Student: What surface does the binder cover? The target is a DUF7868 domain-containing protein from Cytophagales, possibly just one domain of it, and the design is a 63-residue minibinder.

Target sequence: MDLPQNAEQLGVSAEQLPVVGAGLRTSVRLTPAGRRYLAAAAGHAAPAQLYLTLENVHGTRDATVLNVYLVFSEAGEAGGERQLPAGSAALYGLRRASNPQGSNRAGLTLTFDITPLLAELRASPGLQNDGIRVSIIPDRPLPATSDIVIGRVSIFRML

Starting binder sequence: DKRLFVKSKEYKVLFALDPEDLFANVVHNGRVFSLEAEPEGDEYVVKFRPDDAPVQTYRLKKQ

Computed backbone of the complex, before any changes:
């Protein structure tokens, strides 16, 4: 069990993001540290680890699986989108973690190692202004009455 | 916004704790891991539950 002190936040999304229908799209806006890190040339002696985190996920649909992607634009005005997987997680224990009466009320946090996507992030135009686009897709479409909410999406680097 | 980071090398799971609610659940490899930290002097008392296993308690120095 370790307590690392050399983590820094690279970006954060808007808060309280509902997941309904076919899913959620959001932008992780870069912090000043995030802008510096992604603008730097890839010449470090040791690679940093990057994590994408879905923080404080609440709801009652325990069986739901969330598939998380980073979304990149293709070049050109009419260019399409590329989606690269960040990972997938089932929301086991979601209802229990969402119980306001329980000791375990913070919701779930889903953490994905996105270090393999660093080269794509550094190569992407527009990130400095638009942030990192994230798509969160449930395994089955959710009804409009879905109560799944993501507290926020964030990206950290470990030094 | 200062997060408290706690890592389990054994389970390869990272907790990023809100300083106002030093508690998180993390889903990793189909398992739920919960962690709560309480500040105690120059330490954190960390209670860690891997899946449905018994709670493990650690004392970690603040930096």
């Amino acid at each position: 069990m370790d307590l690392p002190q050399n983590a820094e936040q690279l970006g954060v999304s808007a808060e309280q993001l509902p997941v309904v229908g076919a899913g959620l799209r959001t932008s992780v806006r870069l912090t000043p540290a995030g802008r510096r890190y992604l603008a730097a040339a890839a010449g470090h002696a040791a690679p940093a680890q990057l994590y994408l985190t879905l923080e404080n996920v609440h709801g009652t649909r325990d069986a739901t699986v969330l598939n998380v992607y980073l979304v990149f634009s293709e070049a050109g005005e009419a260019g399409g989108e590329r989606q690269l997987p960040a990972g997938s997680a089932a929301l086991y224990g979601l209802r229990r973690a969402s119980n306001p009466q329980g000791s375990n009320r913070a919701g779930l946090t889903l953490t994905f190692d996105i270090t393999p996507l660093l080269a794509e992030l550094r190569a992407s135009p527009g990130l400095q202004n638009d942030g990192i686009r994230v798509s969160i897709i449930p395994d089955r479409p959710l009804p409009a009455t879905s109560d799944i909410v993501i507290g926020r999406v964030s990206i950290f680097r470990m030094l | 916004d200062k997060r408290l980071f706690v890592k389990s090398k054994e389970y390869k799971v990272l907790f990023a704790l809100d300083p106002e609610d030093l508690f998180a659940n993390v889903v990793h490899n189909g398992r739920v891991f919960s962690l709560e930290a309480e500040p105690e002097g120059d330490e954190y008392v960390v209670k860690f539950r891997p899946d449905d296993a018994p709670v493990q308690t650690y004392r970690l120095k603040k930096q």

Tutor: The site spans the target's N-terminal stretch, the neighboring β-strands, and adjoining loops with a bit of helix. All structures here come from modelling, and each effect on binding is predicted by scoring those modelled interfaces, with nothing measured. Mutations always refer to the binder, and each trial is compared with the incumbent, the best design so far.

Student: What does L14S do, in the binder's second strand?

Tutor: It is predicted to bind worse, so the starting design stays. Serine gives up a hydrophobic side chain, but neither version settles into a reliable pose, so no contact explains the loss.

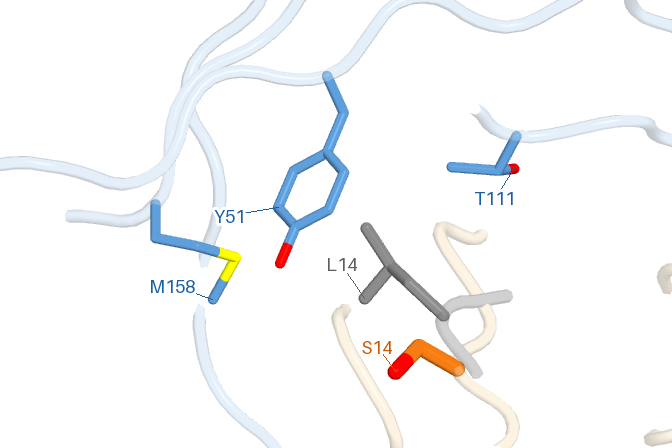
L14S near target Y51, T111 and M158, with the old side chain gray, the new one orange and target residues blue. The close-ups each come from a single predicted structure, whose polar contacts are dashed; the text follows the consensus of the predictions, so the two can differ.

Student: And R3D+L14M+V26N+V27I, across the first three strands?

Tutor: That set is expected to reduce affinity and is dropped. The placement remains uncertain, and the effects of the individual mutations cannot be separated.

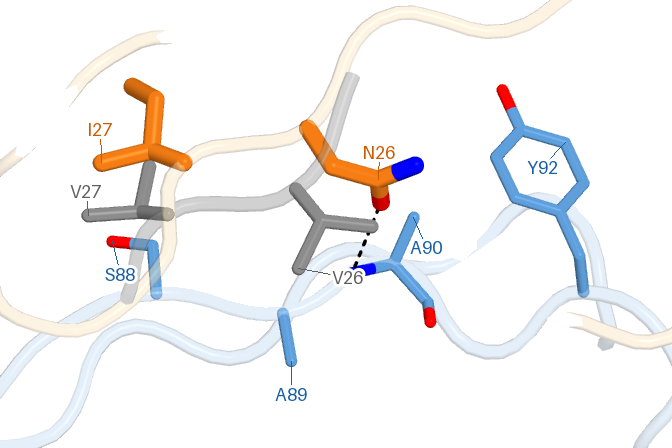
V27I and V26N near target S88, A89, A90 and Y92, with the old binder laid onto the new pose.

Student: How about Y44F, in the fifth strand?

Tutor: The prediction is worse binding, and Y44 stays. Only a hydroxyl is removed, and without a dependable pose its role is unclear.

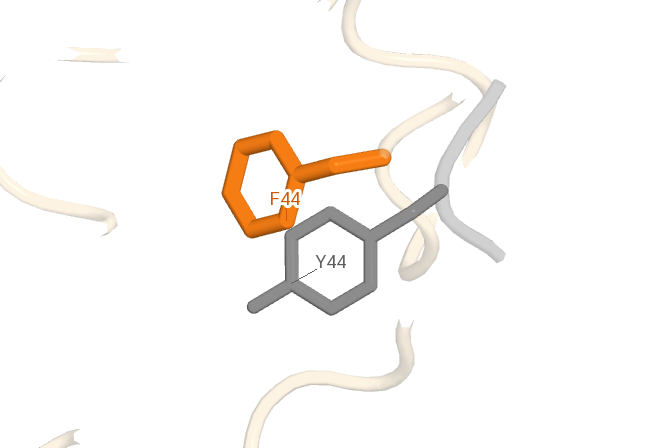
Y44F, with the old binder laid onto the new pose and no target residue close enough to draw.

Student: What happens with S8A+V32L, in the first and fourth strands?

Tutor: This pair is expected to enhance affinity and becomes the incumbent. A credible pose appears, with binder A8 against target M1 and binder L32 against target Y92 and R96. Both mutations add hydrophobic character, which plausibly helps seat the binder at two separate patches, though neither is tested alone.

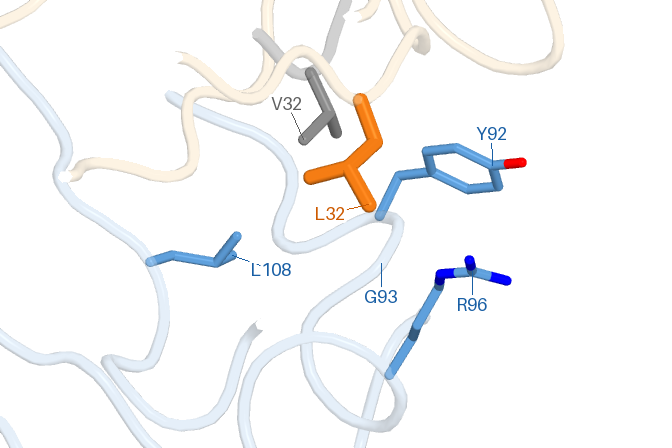
V32L beside target Y92, G93, R96 and L108.

Student: What about V27S, in the third strand?

Tutor: It is predicted to bind far better and is carried forward. The valine rests on target Y92 and L108. Serine keeps the L108 contact and hydrogen-bonds to the backbone of target A90 and Y92, while binder L32 also reaches target G93. I infer that a small hydroxyl satisfies backbone groups that valine can only cover.

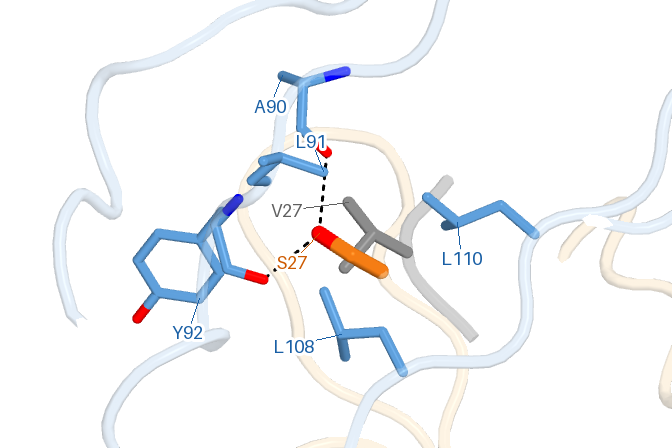
V27S among target A90, L91, Y92, L108 and L110.

Student: And K2I, near the start of the first strand?

Tutor: Affinity is expected to improve, making this the new incumbent. Lysine lies against target L159, whereas isoleucine packs against target N6 and E8, although binder L60 loses touch with target M1. This binder strand pairs with the target's N-terminal stretch, and a β-branched residue may help hold it extended.

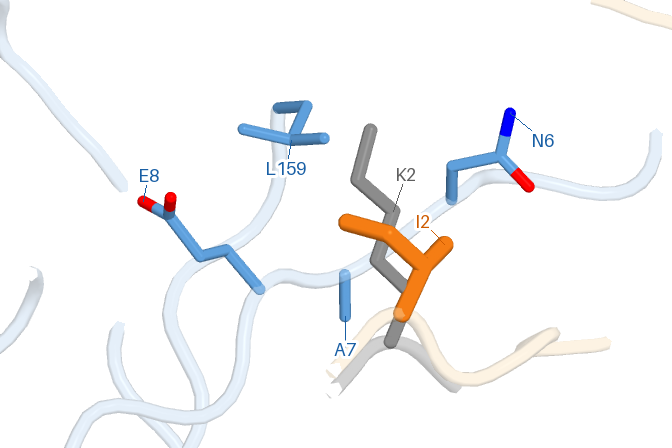
K2I near target N6, A7, E8 and L159.

Student: What comes of F5I+F48E, in the first and fifth strands?

Tutor: The pair is predicted to bind far worse and is discarded. Binder F5 makes a backbone hydrogen bond with target Q5 and sets its ring among target A7, Y51, F156 and M158, while binder F48 touches target M1. The variant has no reliable pose. Shrinking the first residue or putting a charge beside methionine could each be responsible.

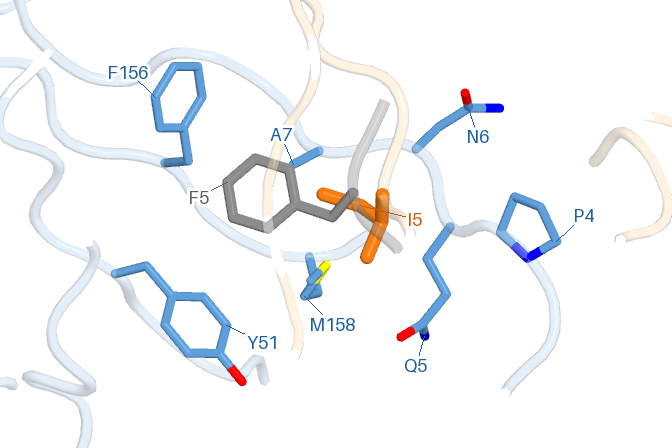
F5I near target Q5, A7, Y51, F156 and M158, with the variant laid onto the earlier pose.

Student: What does R3Y do, in the first strand?

Tutor: It is expected to reduce affinity sharply, so the incumbent stands. Arginine forms a salt bridge with target E55, despite the like charge of target R152 nearby. Tyrosine hydrogen-bonds to both, and keeps the backbone bond to target A7 and the packing on target F156. However, the salt bridge is gone, binder D18 now sits near the like-charged E55, and binder S27 loses its bond to target A90. Those costs may outweigh new contacts such as binder K9's salt bridge with target D2.

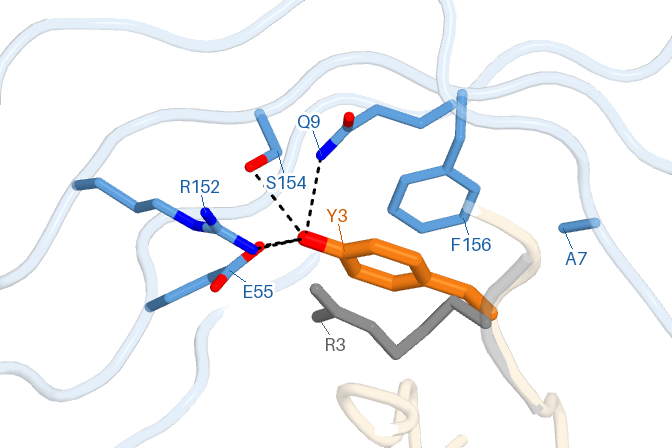
R3Y beside target A7, E55, R152 and F156.

Student: How does V6F+F23M+R31K+L60F fare?

Tutor: It is predicted to bind worse and is set aside. Binder F6 touches target M1 and P4 as valine does, and binder F60 extends from target P4 across M1, D2 and L3. Binder M23 keeps target N104 but loses A106, and position 31 only grazes target Y92 either way. Binder L4, K7 and N25 lose packing, so the added bulk may displace neighbors, though no single mutation can be blamed.

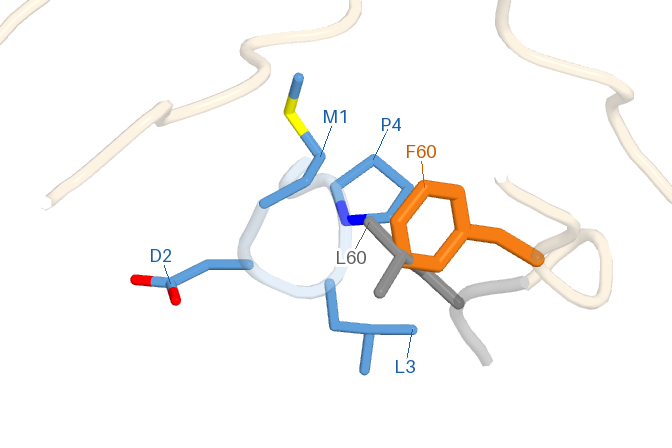
L60F beside target M1, D2, L3 and P4.

Student: And V55E, in a binder loop?

Tutor: Predicted affinity is essentially unchanged, and V55 stays. Neither side chain has a lasting contact with the target. Elsewhere, binder N25 gains a hydrogen bond to the backbone of target N104, while binder D52 loses its salt bridge with target R96.

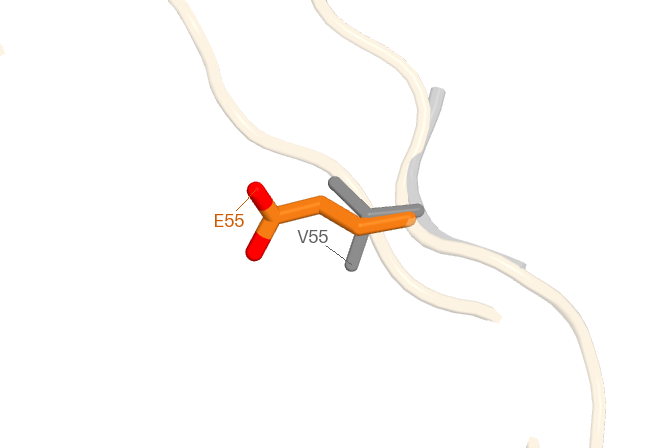
V55E, with no target residue near enough to draw.

Student: What about D1R+A8V+N25G+L32V?

Tutor: A large drop in affinity is expected, and the set is rejected. No trustworthy pose survives. In the incumbent, binder D1 pairs with the backbone of target Q9, A8 touches target M1, and L32 packs against target G93 and R96. Binder N25 rests on target A97 and L108 and hydrogen-bonds to target N104, G107 and T109. Glycine removes that side chain and may loosen the strand, but any of these mutations could contribute.

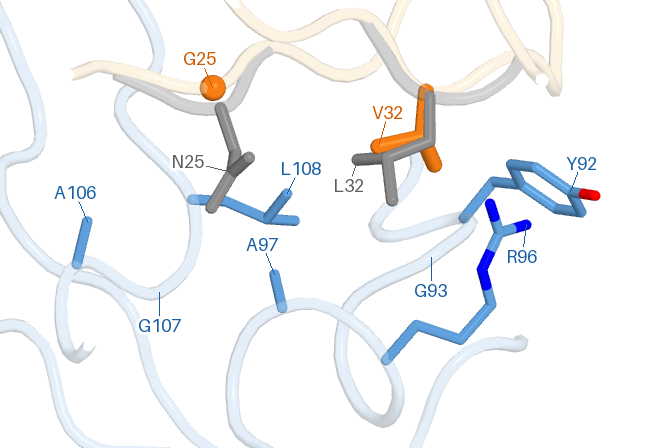
N25G and L32V near target G93, R96, A97, G107 and L108, with the variant laid onto the earlier pose.

Student: What happens with R3Y+R49Q+D51E+A53E?

Tutor: This combination is predicted to bind better and takes over as incumbent. Binder Y3 makes the same contacts as when it is tried alone, and positions 49 and 53 have no persistent contacts before or after. In a binder loop, D51 only brushes target R96, whereas the longer E51 forms a salt bridge with it, replacing binder D52's, and both packs against and hydrogen-bonds to target Y92. Binder L60 also regains target M1. Since R3Y alone is unfavorable, its companions seem to make the difference. D51E is the likeliest contributor, but it is never isolated.

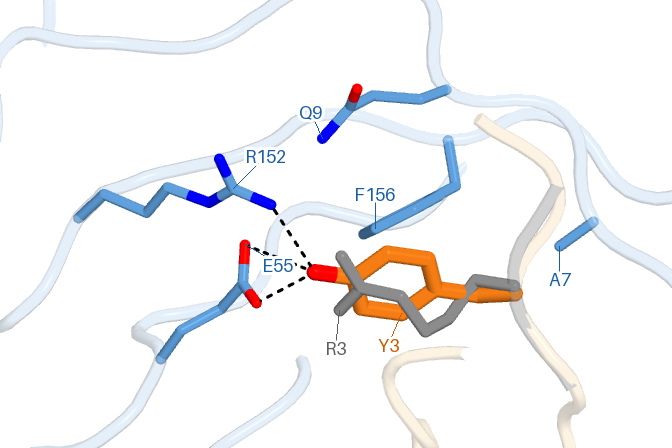
R3Y near target A7, Q9, E55, R152 and F156.

Student: What does F5H do, in the first strand?

Tutor: Histidine is expected to reduce affinity, so F5 remains. The backbone bond to target Q5 and the packing on target A7, F156 and M158 persist, but contact with target Y51 disappears. Binder Q63 also loses contacts with target N6 and L159. A smaller, more polar ring probably suits this hydrophobic patch less well.

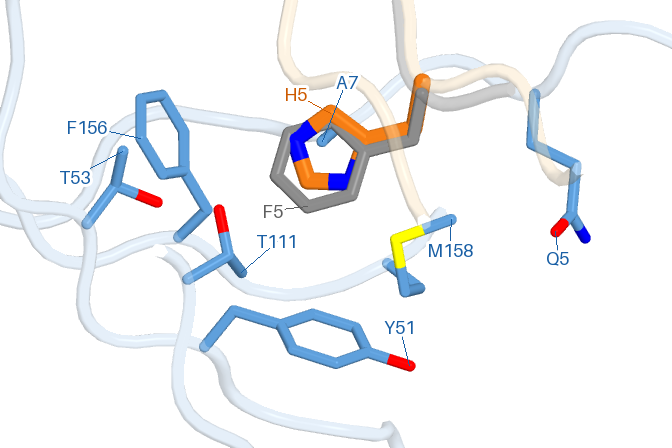
F5H among target Q5, A7, Y51, F156 and M158.

Student: And L60H, in the sixth strand?

Tutor: Binding is predicted to be about the same, and the incumbent stays. Leucine touches target M1 and P4, while histidine touches L3 and P4, so one contact is traded for another. Binder Q63 loses its bond to the backbone of target L159 at no evident cost.

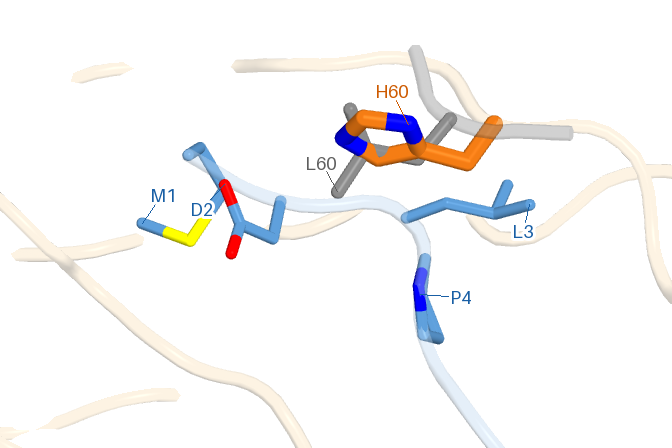
L60H next to target M1, D2, L3 and P4.

Student: What about L60Y?

Tutor: Expected affinity again holds level, so L60 is kept. Tyrosine spreads across target M1 through P4 and hydrogen-bonds to the backbone of M1. Meanwhile binder Y44 leaves target P4, and binder Q63 loses its hydrogen bonds to target N6. The gains and losses may cancel.

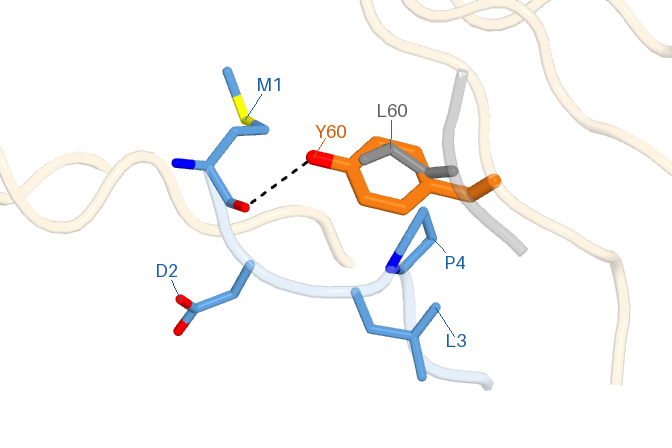
L60Y alongside target M1, D2, L3 and P4.

Student: How does I2T fare, in the first strand?

Tutor: It is predicted to bind about equally well and is not adopted. Threonine keeps the contact with target N6 but loses E8, and binder K9 and L60 shed some packing. Threonine is β-branched like isoleucine, which fits the idea that strand-forming shape matters more here than hydrophobicity.

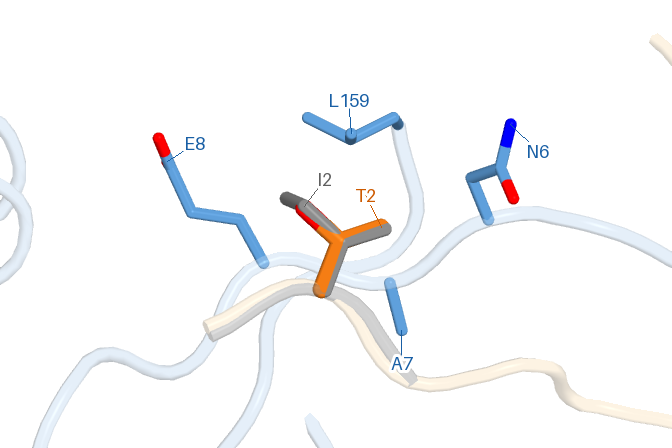
I2T near target N6, A7, E8 and L159.

Student: And L4K+L60I, in the first and sixth strands?

Tutor: The pair is predicted to bind much worse and is dropped. Both leucines pack against target P4, with binder L60 also touching target M1, and the variant cannot be placed reliably. Since position 60 tolerates histidine and tyrosine, I suspect the charge at position 4, although isoleucine at 60 is not tested separately.

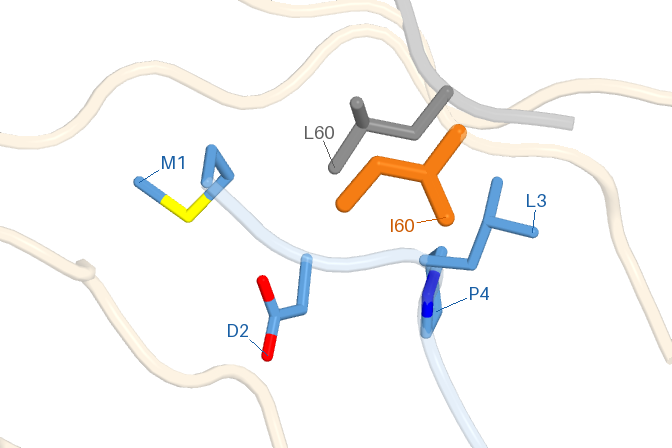
L60I near target M1, D2, L3 and P4, with the variant laid onto the earlier pose.

Student: What comes of Y3D+F5W+F23Y+L60M?

Tutor: These are expected to reduce affinity greatly, and the incumbent stands. The pose becomes uncertain. Aspartate would face the negative target E55, and tryptophan might overfill the space binder F5 occupies. The contacts of binder F23 with target A106, and of binder L60 with target M1 and P4, could suffer too, so the cause is unresolved.

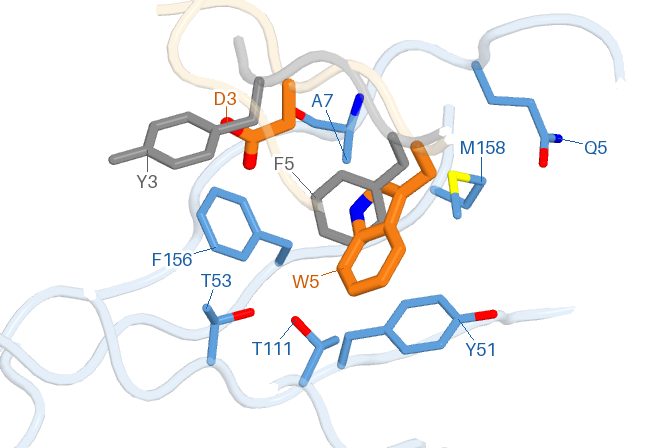
F5W and Y3D near target Q5, A7, Y51, F156 and M158, with the variant laid onto the earlier pose.

Student: What about V6W, in the first strand?

Tutor: It is predicted to bind far worse, so V6 stays. Tryptophan still touches target M1 and P4, but binder L4 loses P4, binder A8 loses M1, and binder Q63 stops packing on target N6. New polar contacts from binder K9 and Q63 apparently do not compensate. The large ring probably crowds its neighbors, consistent with the set containing V6F.

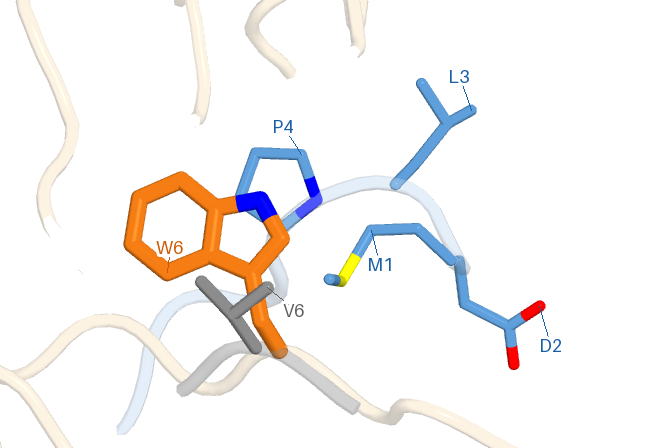
V6W against target M1, D2, L3 and P4.

Student: Which design is best overall?

Tutor: The one carrying K2I+R3Y+S8A+V27S+V32L+R49Q+D51E+A53E. It has a confidently modelled interface and is predicted to bind far better than the start.

Final binder sequence: DIYLFVKAKEYKVLFALDPEDLFANVSHNGRLFSLEAEPEGDEYVVKFQPEDEPVQTYRLKKQ

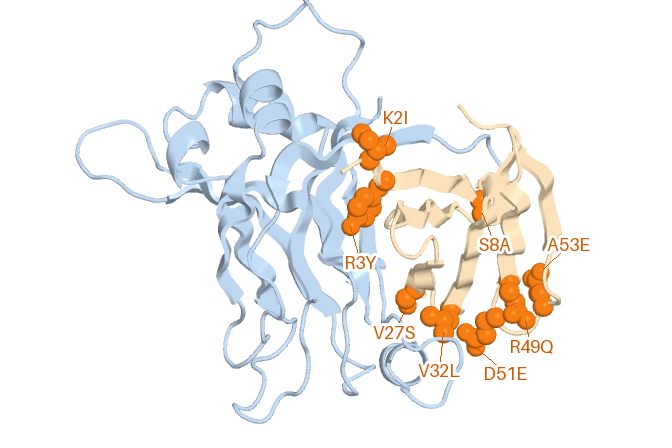
The whole final complex, with the target pale blue, the binder pale orange and side chains that differ from the start as orange spheres.

Student: So what does this target want from a binder?

Tutor: The predictions favor a first strand whose backbone pairs with target D2, Q5, A7 and Q9. Along it, they favor a β-branched residue at binder position 2 and phenylalanine at 5, against target Y51, F156 and M158. Target M1 and P4 suit the modest hydrophobic side chains of binder L4, V6 and A8, backed by F48, while position 60 is more forgiving.

At the other patch, they favor a small hydroxyl at binder position 27 to bond with the backbone around target Y92. The best design also has N25 pairing with target T109, and L32 and E51 meeting target R96, though these are only tested in groups.

They argue against bulk at binder position 6, a polar ring at 5, and R3Y without its accompanying mutations. More tentatively, avoid charges against target M1 and P4, or an acid facing target E55.